The target is a bacterial glutaredoxin.

Target sequence: MNRQPLQLELYSKPGCHLCDELRALCERLSDEFFLQVTEINIETDPVLEERYGQDIPVLFIDGRKAVKFQTAEAELRRKLRRRLLSRRLFGC

Starting minibinder sequence: MHPVGRFYIRQFRRILRNPRALLKAPYASQAEARAQYESILHVAREGIRSAERAMRRMASRRDRRQFRRQYRRLLKQLRRLLREFGRKAA

The predicted pose of the binder on its target:
């Protein structure tokens, strides 16, 4: 049986307080979930800065936008659980 | 039917043949049972949107309509199944 981590992509930039909070939340939930968190600094790419510069942080779960700015731990936990359920129902 | 639609229908049917895979643990309370049923239904309803996004412009209007009809039929079966489990949990 193959157990794949949930792929989380966190769009952020240095000095962003909300980004730090969302990062910490993802770290706390990695005790409960098998997560692979990739953090993307939008300052490294003008296209990303244009797209997300007014909207950070943005968190994607398995390629779909899930959080903008902030979220409660219970809400993110619910989204992660629903994503795992989707994998069980549809294999993807 | 579009191949993406066929895949989603096949996966849904596979799950309905083994419904215990959806309900793995005894519920500690009525509220927990209800929340799990709501999550299962939420994810199943999202499957229509997920399949339609994957089909994008490659699927005809007829293919999309055929898929939605068949998928909704499976959703109806799932709702009946979960209602029955909810009665046993009560």
């Amino acid at each position: 049986m193959n157990r794949q981590p949930l792929q989380l992509e966190l769009y952020s930039k240095p000095g962003c307080h909300l980004c730090d909070e969302l990062r910490a939340l993802c770290e706390r939930l990695s005790d409960e979930f098998f997560l692979q968190v990739t953090e993307i600094n939008i300052e490294t790419d003008p296209v990303l800065e244009e797209r997300y510069g007014q909207d950070i942080p943005v968190l994607f779960i398995d390629g779909r936008k899930a959080v903008k700015f902030q979220t409660a731990e219970a809400e993110l936990r619910r989204k992660l659980r629903r994503r795992l359920l989707s994998r069980r129902l549809f294999g993807c | 039917m579009h191949p993406v639609g066929r895949f989603y229908i096949r996966q849904f049917r596979r799950i309905l043949r083994n419904p215990r895979a959806l309900l793995k643990a005894p519920y500690a309370s009525q509220a927990e049972a209800r929340a799990q049923y709501e999550s299962i239904l939420h994810v199943a309803r999202e499957g229509i949107r997920s399949a339609e996004r994957a089909m994008r412009r490659m699927a005809s209007r007829r293919d999309r309509r055929q898929f939605r009809r068949q998928y909704r039929r499976l959703l109806k079966q799932l709702r009946r199944l979960l209602r029955e489990f909810g009665r046993k949990a009560a």

Nothing here is measured in a laboratory; every structure and every outcome is a computed prediction.

## Step 1: position 8

The mutation is Y to L at position 8, in the binder's first helix, where the tyrosine rests against target F90. It may render the binder less potent than the starting design, according to the prediction, and is not kept. The variant cannot be placed reliably on the target. Leucine is hydrophobic, but it may be a poor substitute for a broad ring lying against a phenylalanine.

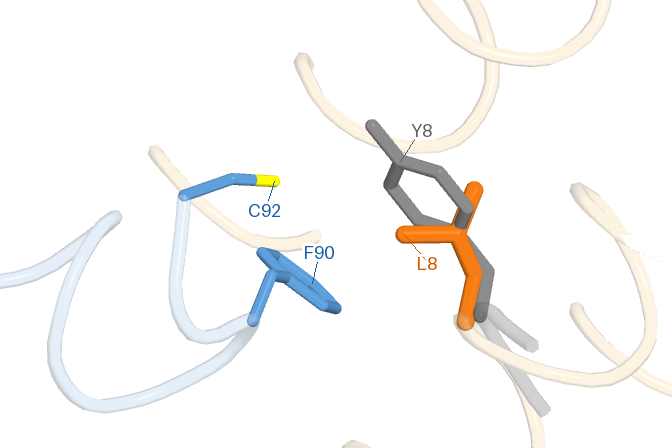
Y to L at position 8, overlaid on the earlier design's pose, with the old side chain gray, the new one orange and target F90 and C92 blue. Dashes in these pictures mark polar contacts in a single prediction; only those that persist from model to model count as bonds in the text.

## Step 2: positions 8 and 21

This step combines Y to F at position 8 with A to Y at position 21. Binder Y8 touches target F90, and the backbone of A21 hydrogen-bonds to target R88. The pair is predicted to spare affinity, and the starting sequence remains the working design. F8 meets target F90 and C92, binder V43 gains contact with F90, and Y21 only grazes R88 and L89. The tyrosine hydroxyl at position 8 seems dispensable, although the two mutations could offset each other.

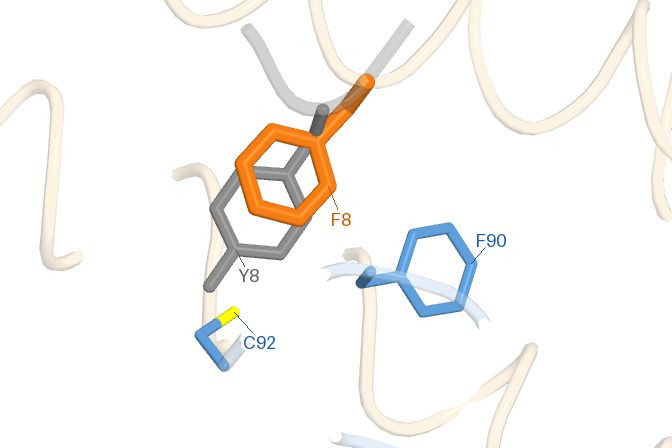
Y to F at position 8, with target F90 and C92.

## Step 3: position 8

Y to E at position 8 replaces the ring beside target F90 with an acid. With this mutation, the binder is expected to grip the target far worse, and the working design stands. No dependable binding geometry emerges. Together, the substitutions here suggest that this design needs an aromatic partner for F90, and that a charged group suits it least.

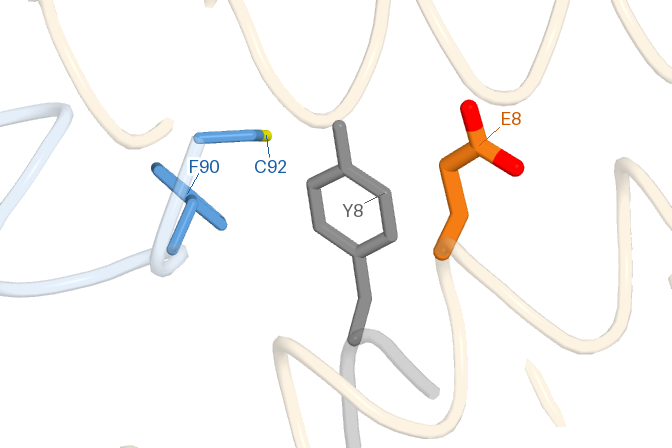
Y to E at position 8, with target F90 and C92.

## Step 4: position 39

S to D at position 39 alters a second-helix serine that only brushes target R82 and L85. Put simply, the mutation makes the modelled binder stick more tightly, and it enters the working design. D39 forms salt bridges with target R81 and R82 and lies against R82, while binder V43 gains contact with F90. A carboxylate probably suits this spot because it can engage two neighbouring positive charges at once.

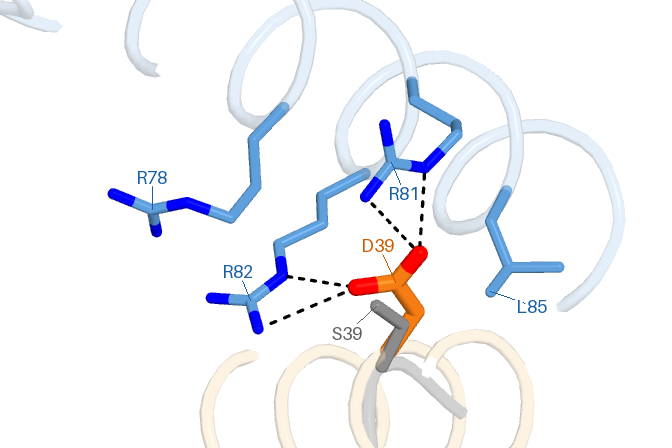
S to D at position 39, with target R78, R81, R82 and L85.

## Step 5: positions 14 and 46

The mutations are R to Y at position 14 and E to K at position 46. Binder R14 skims target R88 and L89. E46, paired with target R64 in the starting design, now has no stable partner. The variant, set against the working design, is predicted to be an equivalent binder and is not retained. Neither new residue holds a contact, and the tolerated charge reversal suggests that the R64 pairing matters little.

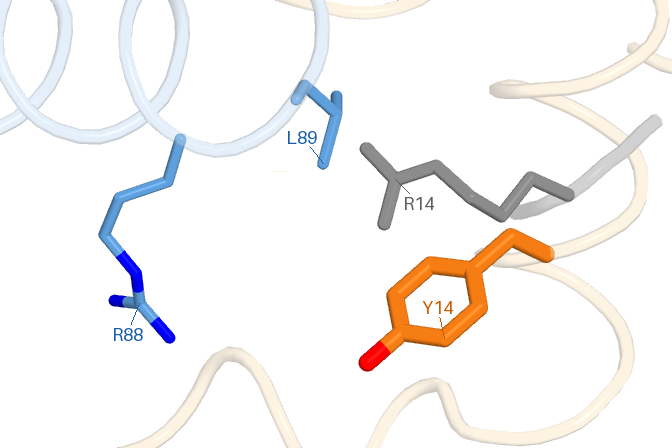
R to Y at position 14, with target R88 and L89.

## Step 6: positions 14 and 38

R to D at position 14 accompanies E to T at position 38. Binder R14 lightly touches target R88 and L89, as E38 does R82. The prediction is that these may leave the binder equally potent, and neither is kept. D14 finds no lasting partner, and T38 remains marginal to R82. An acid apparently gains little from merely being near the target's arginines.

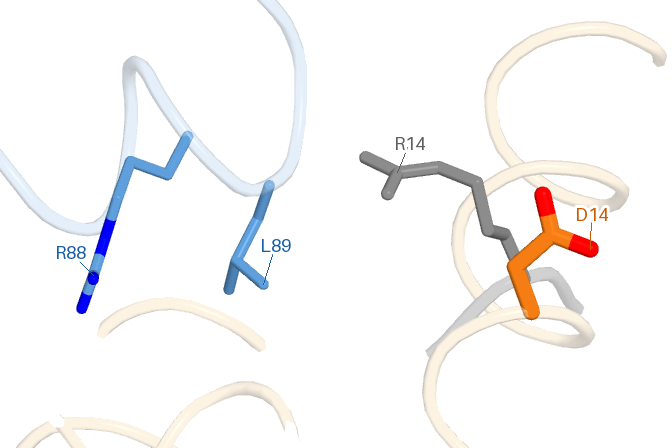
R to D at position 14, with target R88 and L89.

## Step 7: position 43

V to I at position 43 enlarges a second-helix residue nestled among target R82, L85, S86, L89 and F90. The mutation severely compromises predicted affinity, so valine stays. The complex is too uncertain for contacts to be assigned. The interface as it stands may be unable to absorb an extra methylene group at so enclosed a site.

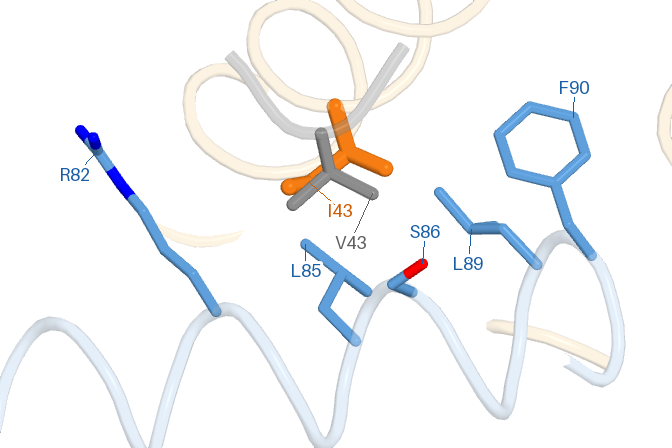
V to I at position 43, with target R82, L85, S86, L89 and F90.

## Step 8: position 47

G to F at position 47 puts a ring one helical turn beyond V43, where glycine scarcely reaches target F90. With it, the binder is computed to grip the target better, and F47 is carried forward. The ring lies against target F90 and C92, plausibly covering nonpolar surface that glycine leaves open. Other contacts shift: binder F7 gains C92 and A44 gains F90, while Y8 loses F90, I40 loses L85 and V43 loses L89.

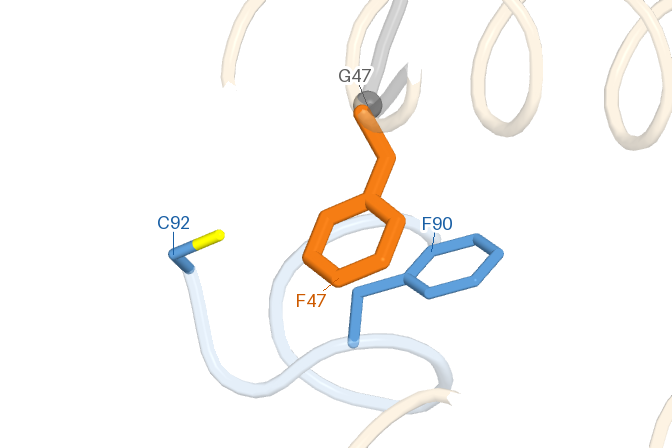
G to F at position 47, with target F90 and C92.

## Step 9: positions 7 and 39

This step pairs F to I at position 7 with D to Q at position 39. Binder F7 touches target C92, and D39 bridges R81 and R82. In short, the pair is predicted to make the binder stick far less tightly, and it is dropped. No reliable pose results. Neutral glutamine cannot form the salt bridges, which is a likely cause, but loss of the F7 ring may contribute.

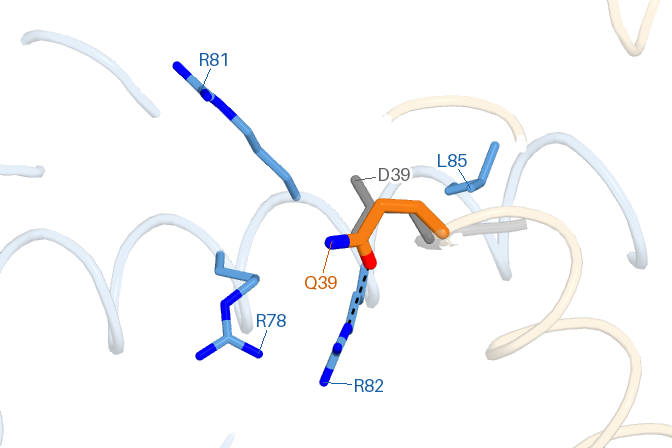
D to Q at position 39, with target R78, R81, R82 and L85.

## Step 10: positions 43 and 44

The mutations are V to A at position 43 and A to G at position 44. Both original residues touch target F90, and V43 also meets R82, L85 and S86. This variant is a much weaker predicted binder than the working design and is set aside. A43 retains only S86 and F90, and G44 hardly reaches F90. Binder F7 gains target G91, while R14 loses a hydrogen bond to the R88 backbone. Reduced packing and glycine's tendency to loosen helices could both be responsible.

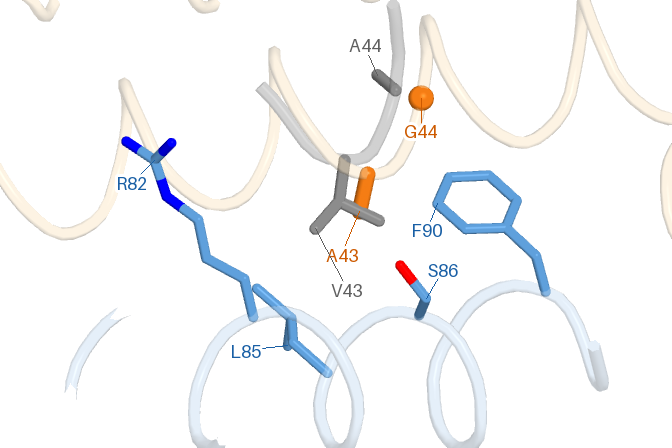
V to A at position 43 and A to G at position 44, with target R82, L85, S86 and F90.

## Step 11: positions 19 and 35

P to I at position 19 and A to Q at position 35 change two residues lacking stable target contacts. Together they may render the binder more potent, as modelled, and both join the working design. I19 rests on target L89, and Q35 lies along R81 and hydrogen-bonds to it. Binder N18 gains a hydrogen bond to the R88 backbone. R14 trades bonds to the R88 and L89 backbone for one to that of F90, against which it also packs, and F7 leaves C92. The gain may reflect a wider interface, but cannot be assigned to either mutation alone.

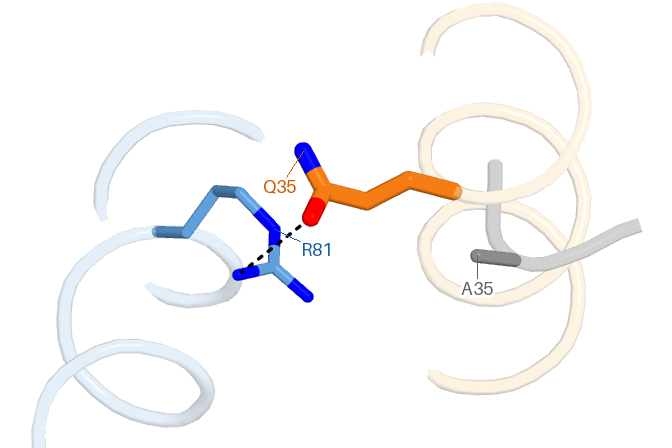
A to Q at position 35, with target R81.

## Step 12: position 22

L to Y at position 22 alters a first-helix residue in glancing contact with target L85, R88 and L89. The mutation leaves computed affinity about unchanged and is not adopted. Y22 settles against L85 and L89, but binder V43 loses F90, so gain and loss may cancel.

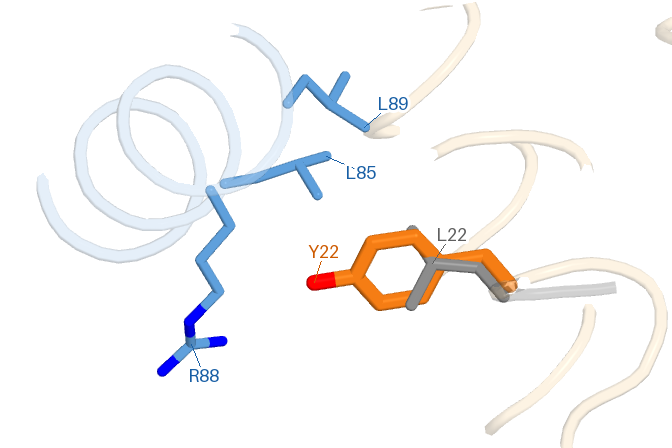
L to Y at position 22, with target L85, R88 and L89.

## Step 13: positions 35 and 36

Q to R at position 35 comes with Q to M at position 36. Binder Q35 touches and hydrogen-bonds to target R81, while Q36 grazes L85. With both, the binder is expected to grip about the same, and the working design is unchanged. R35 still lies along R81 but brings like charges together, and M36 packs against L85. Added hydrophobic contact may balance the repulsion.

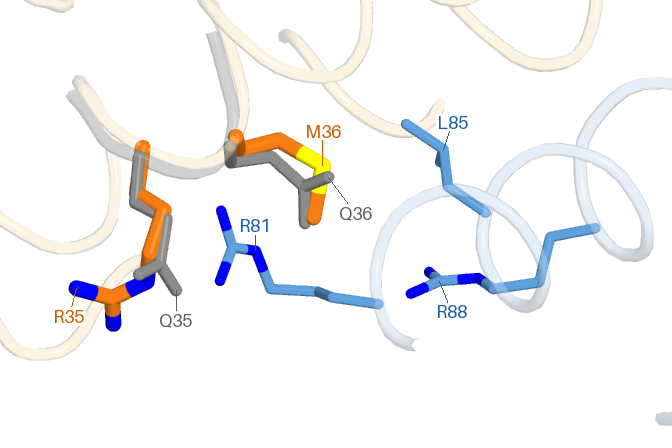
Q to R at position 35 and Q to M at position 36, with target R81, L85 and R88.

## Step 14: positions 18 and 19

The mutations are N to M at position 18 and I to T at position 19. Binder N18 hydrogen-bonds to the backbone of target R88 and L89, and both original residues lean on L89. Put simply, the modelled binder sticks much less tightly, and neither change is kept. M18 touches R88 and L89 without those bonds, and T19 holds no contact. Binder R14 shifts from F90 to the L89 backbone, and H42 loses its hydrogen bond to R82. Lost backbone bonding and poorer cover of L89 are both plausible causes.

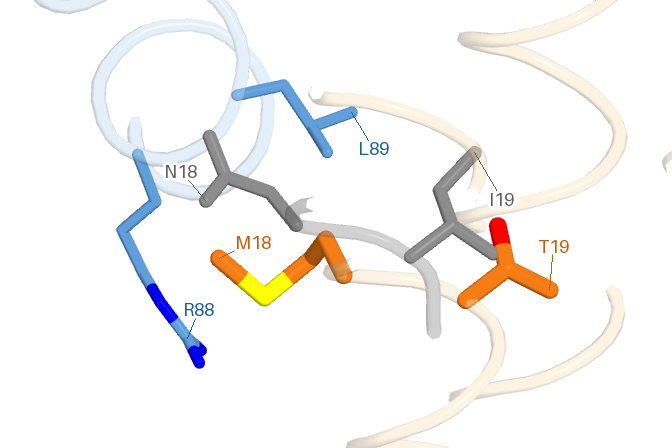
N to M at position 18 and I to T at position 19, with target R88 and L89.

## Step 15: positions 39 and 40

D to W at position 39 is combined with I to W at position 40. Binder D39 pairs with target R81 and R82, and I40 again touches L85. Set against the working design, the variant is predicted to be a far weaker binder and is discarded. Its position on the target is unresolved. The negative charge is gone, and two adjacent indole rings probably crowd the target helix.

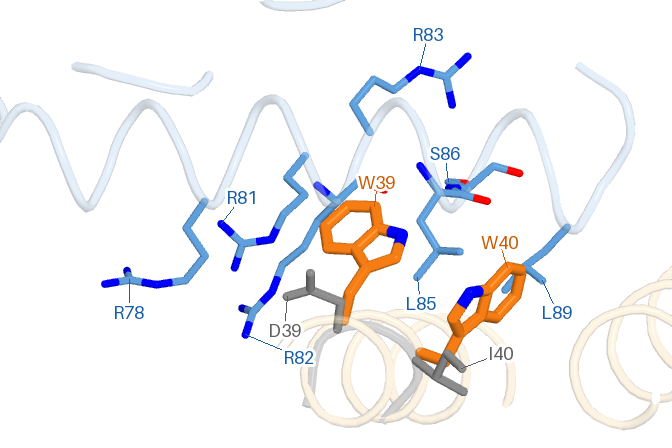
D to W at position 39 and I to W at position 40, overlaid on the earlier design's pose, with target R78, R81, R82, R83, L85, S86 and L89.

## Step 16: position 43

V to I at position 43 is made in the current working design, where valine contacts target L85, S86, L89 and F90. By prediction, it may leave the binder equally potent, and valine is retained. I43 touches the same residues. The contrast with step 7 suggests that tolerance depends on context, with the mutations adopted since then perhaps steadying the interface.

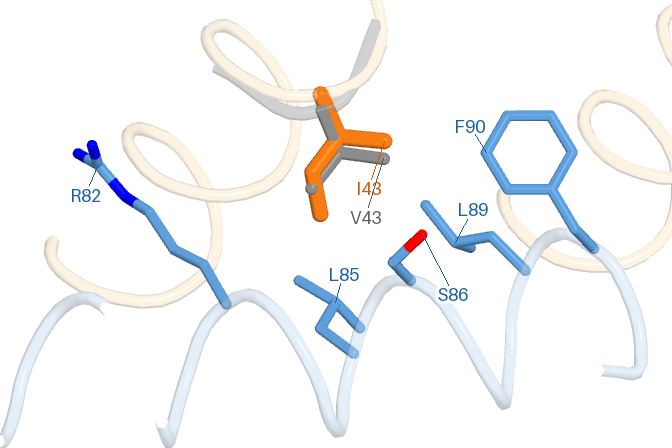
V to I at position 43, with target R82, L85, S86, L89 and F90.

## Step 17: positions 15 and 70

This step joins I to M at position 15 with Q to A at position 70. Binder I15 sits against target L89 and F90, whereas Q70, in the third helix, has no stable target contact. The pair boosts predicted affinity, and both are carried forward. M15 keeps the same partners, and A70 gains none. Binder Q11 adds a hydrogen bond to the F90 backbone, while V43 loses F90. Flexible methionine may let the first helix settle better, though an indirect effect of helix-favoring alanine is also possible.

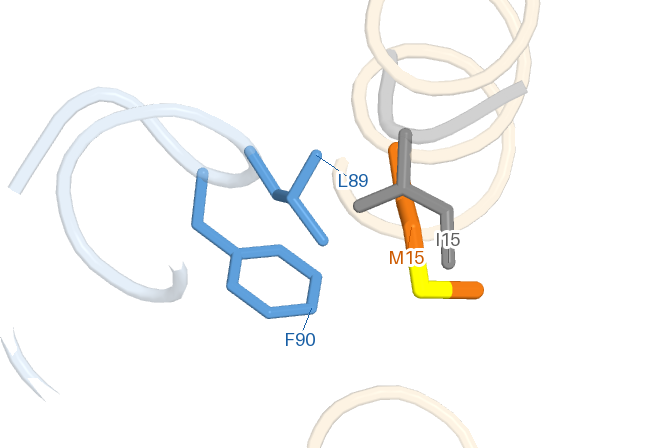
I to M at position 15, with target L89 and F90.

## Step 18: positions 39 and 46

The mutations are D to N at position 39 and E to P at position 46. Binder D39 forms salt bridges with target R81 and R82, and E46 just brushes R64. With these, the binder is predicted to grip far worse, and the working design stands. N39 touches and hydrogen-bonds to R82 but forms no salt bridge. Binder Q11 no longer packs against F90, nor Q35 against R81. The missing charge probably matters, although proline may also distort the second helix.

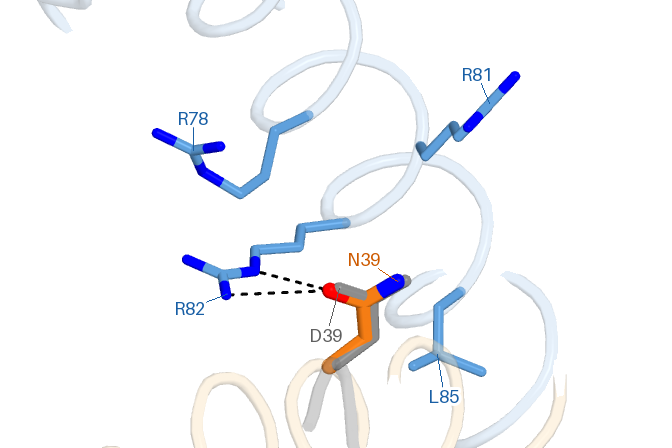
D to N at position 39, with target R78, R81, R82 and L85.

## The final design

The best design overall comes from step 17 and is predicted to bind far better than the start, with a confidently modelled interface. It carries the new residues M15, I19, Q35, D39, F47 and A70.

Final sequence: MHPVGRFYIRQFRRMLRNIRALLKAPYASQAEARQQYEDILHVAREFIRSAERAMRRMASRRDRRQFRRAYRRLLKQLRRLLREFGRKAA

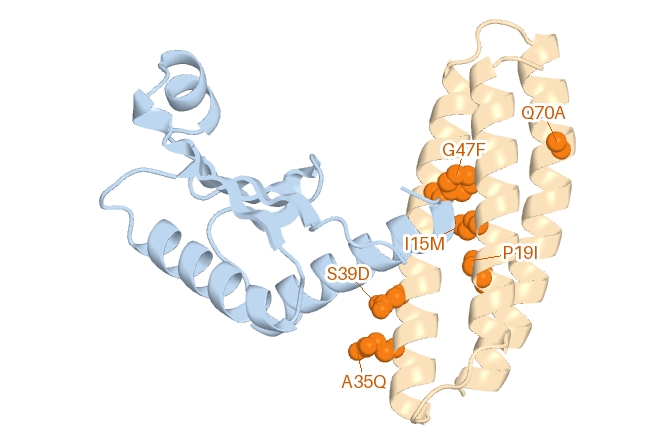
The whole final complex, with the target pale blue, the binder pale orange and side chains that differ from the start as orange spheres.

The predictions favor a binder that matches both the arginines and the nonpolar residues near the target's C terminus. On the charged side, they favor aspartate at binder position 39, pairing with target R81 and R82 and flanked by binder Q35 and H42. On the nonpolar side, they favor a compact branched residue at 43 against target L85, S86 and L89, an aromatic ring at 47 against F90, and hydrophobic residues at 15 and 19 over L89. Polar side chains at binder positions 11, 14 and 18 add hydrogen bonds to the target backbone from R88 to F90.

The predictions disfavor replacing D39, shrinking positions 43 and 44, and giving up N18 and I19, although each lesson rests on paired mutations. They also argue against removing the ring at position 8 while position 47 is still glycine, and against enlarging V43 before the surrounding interface is well supported.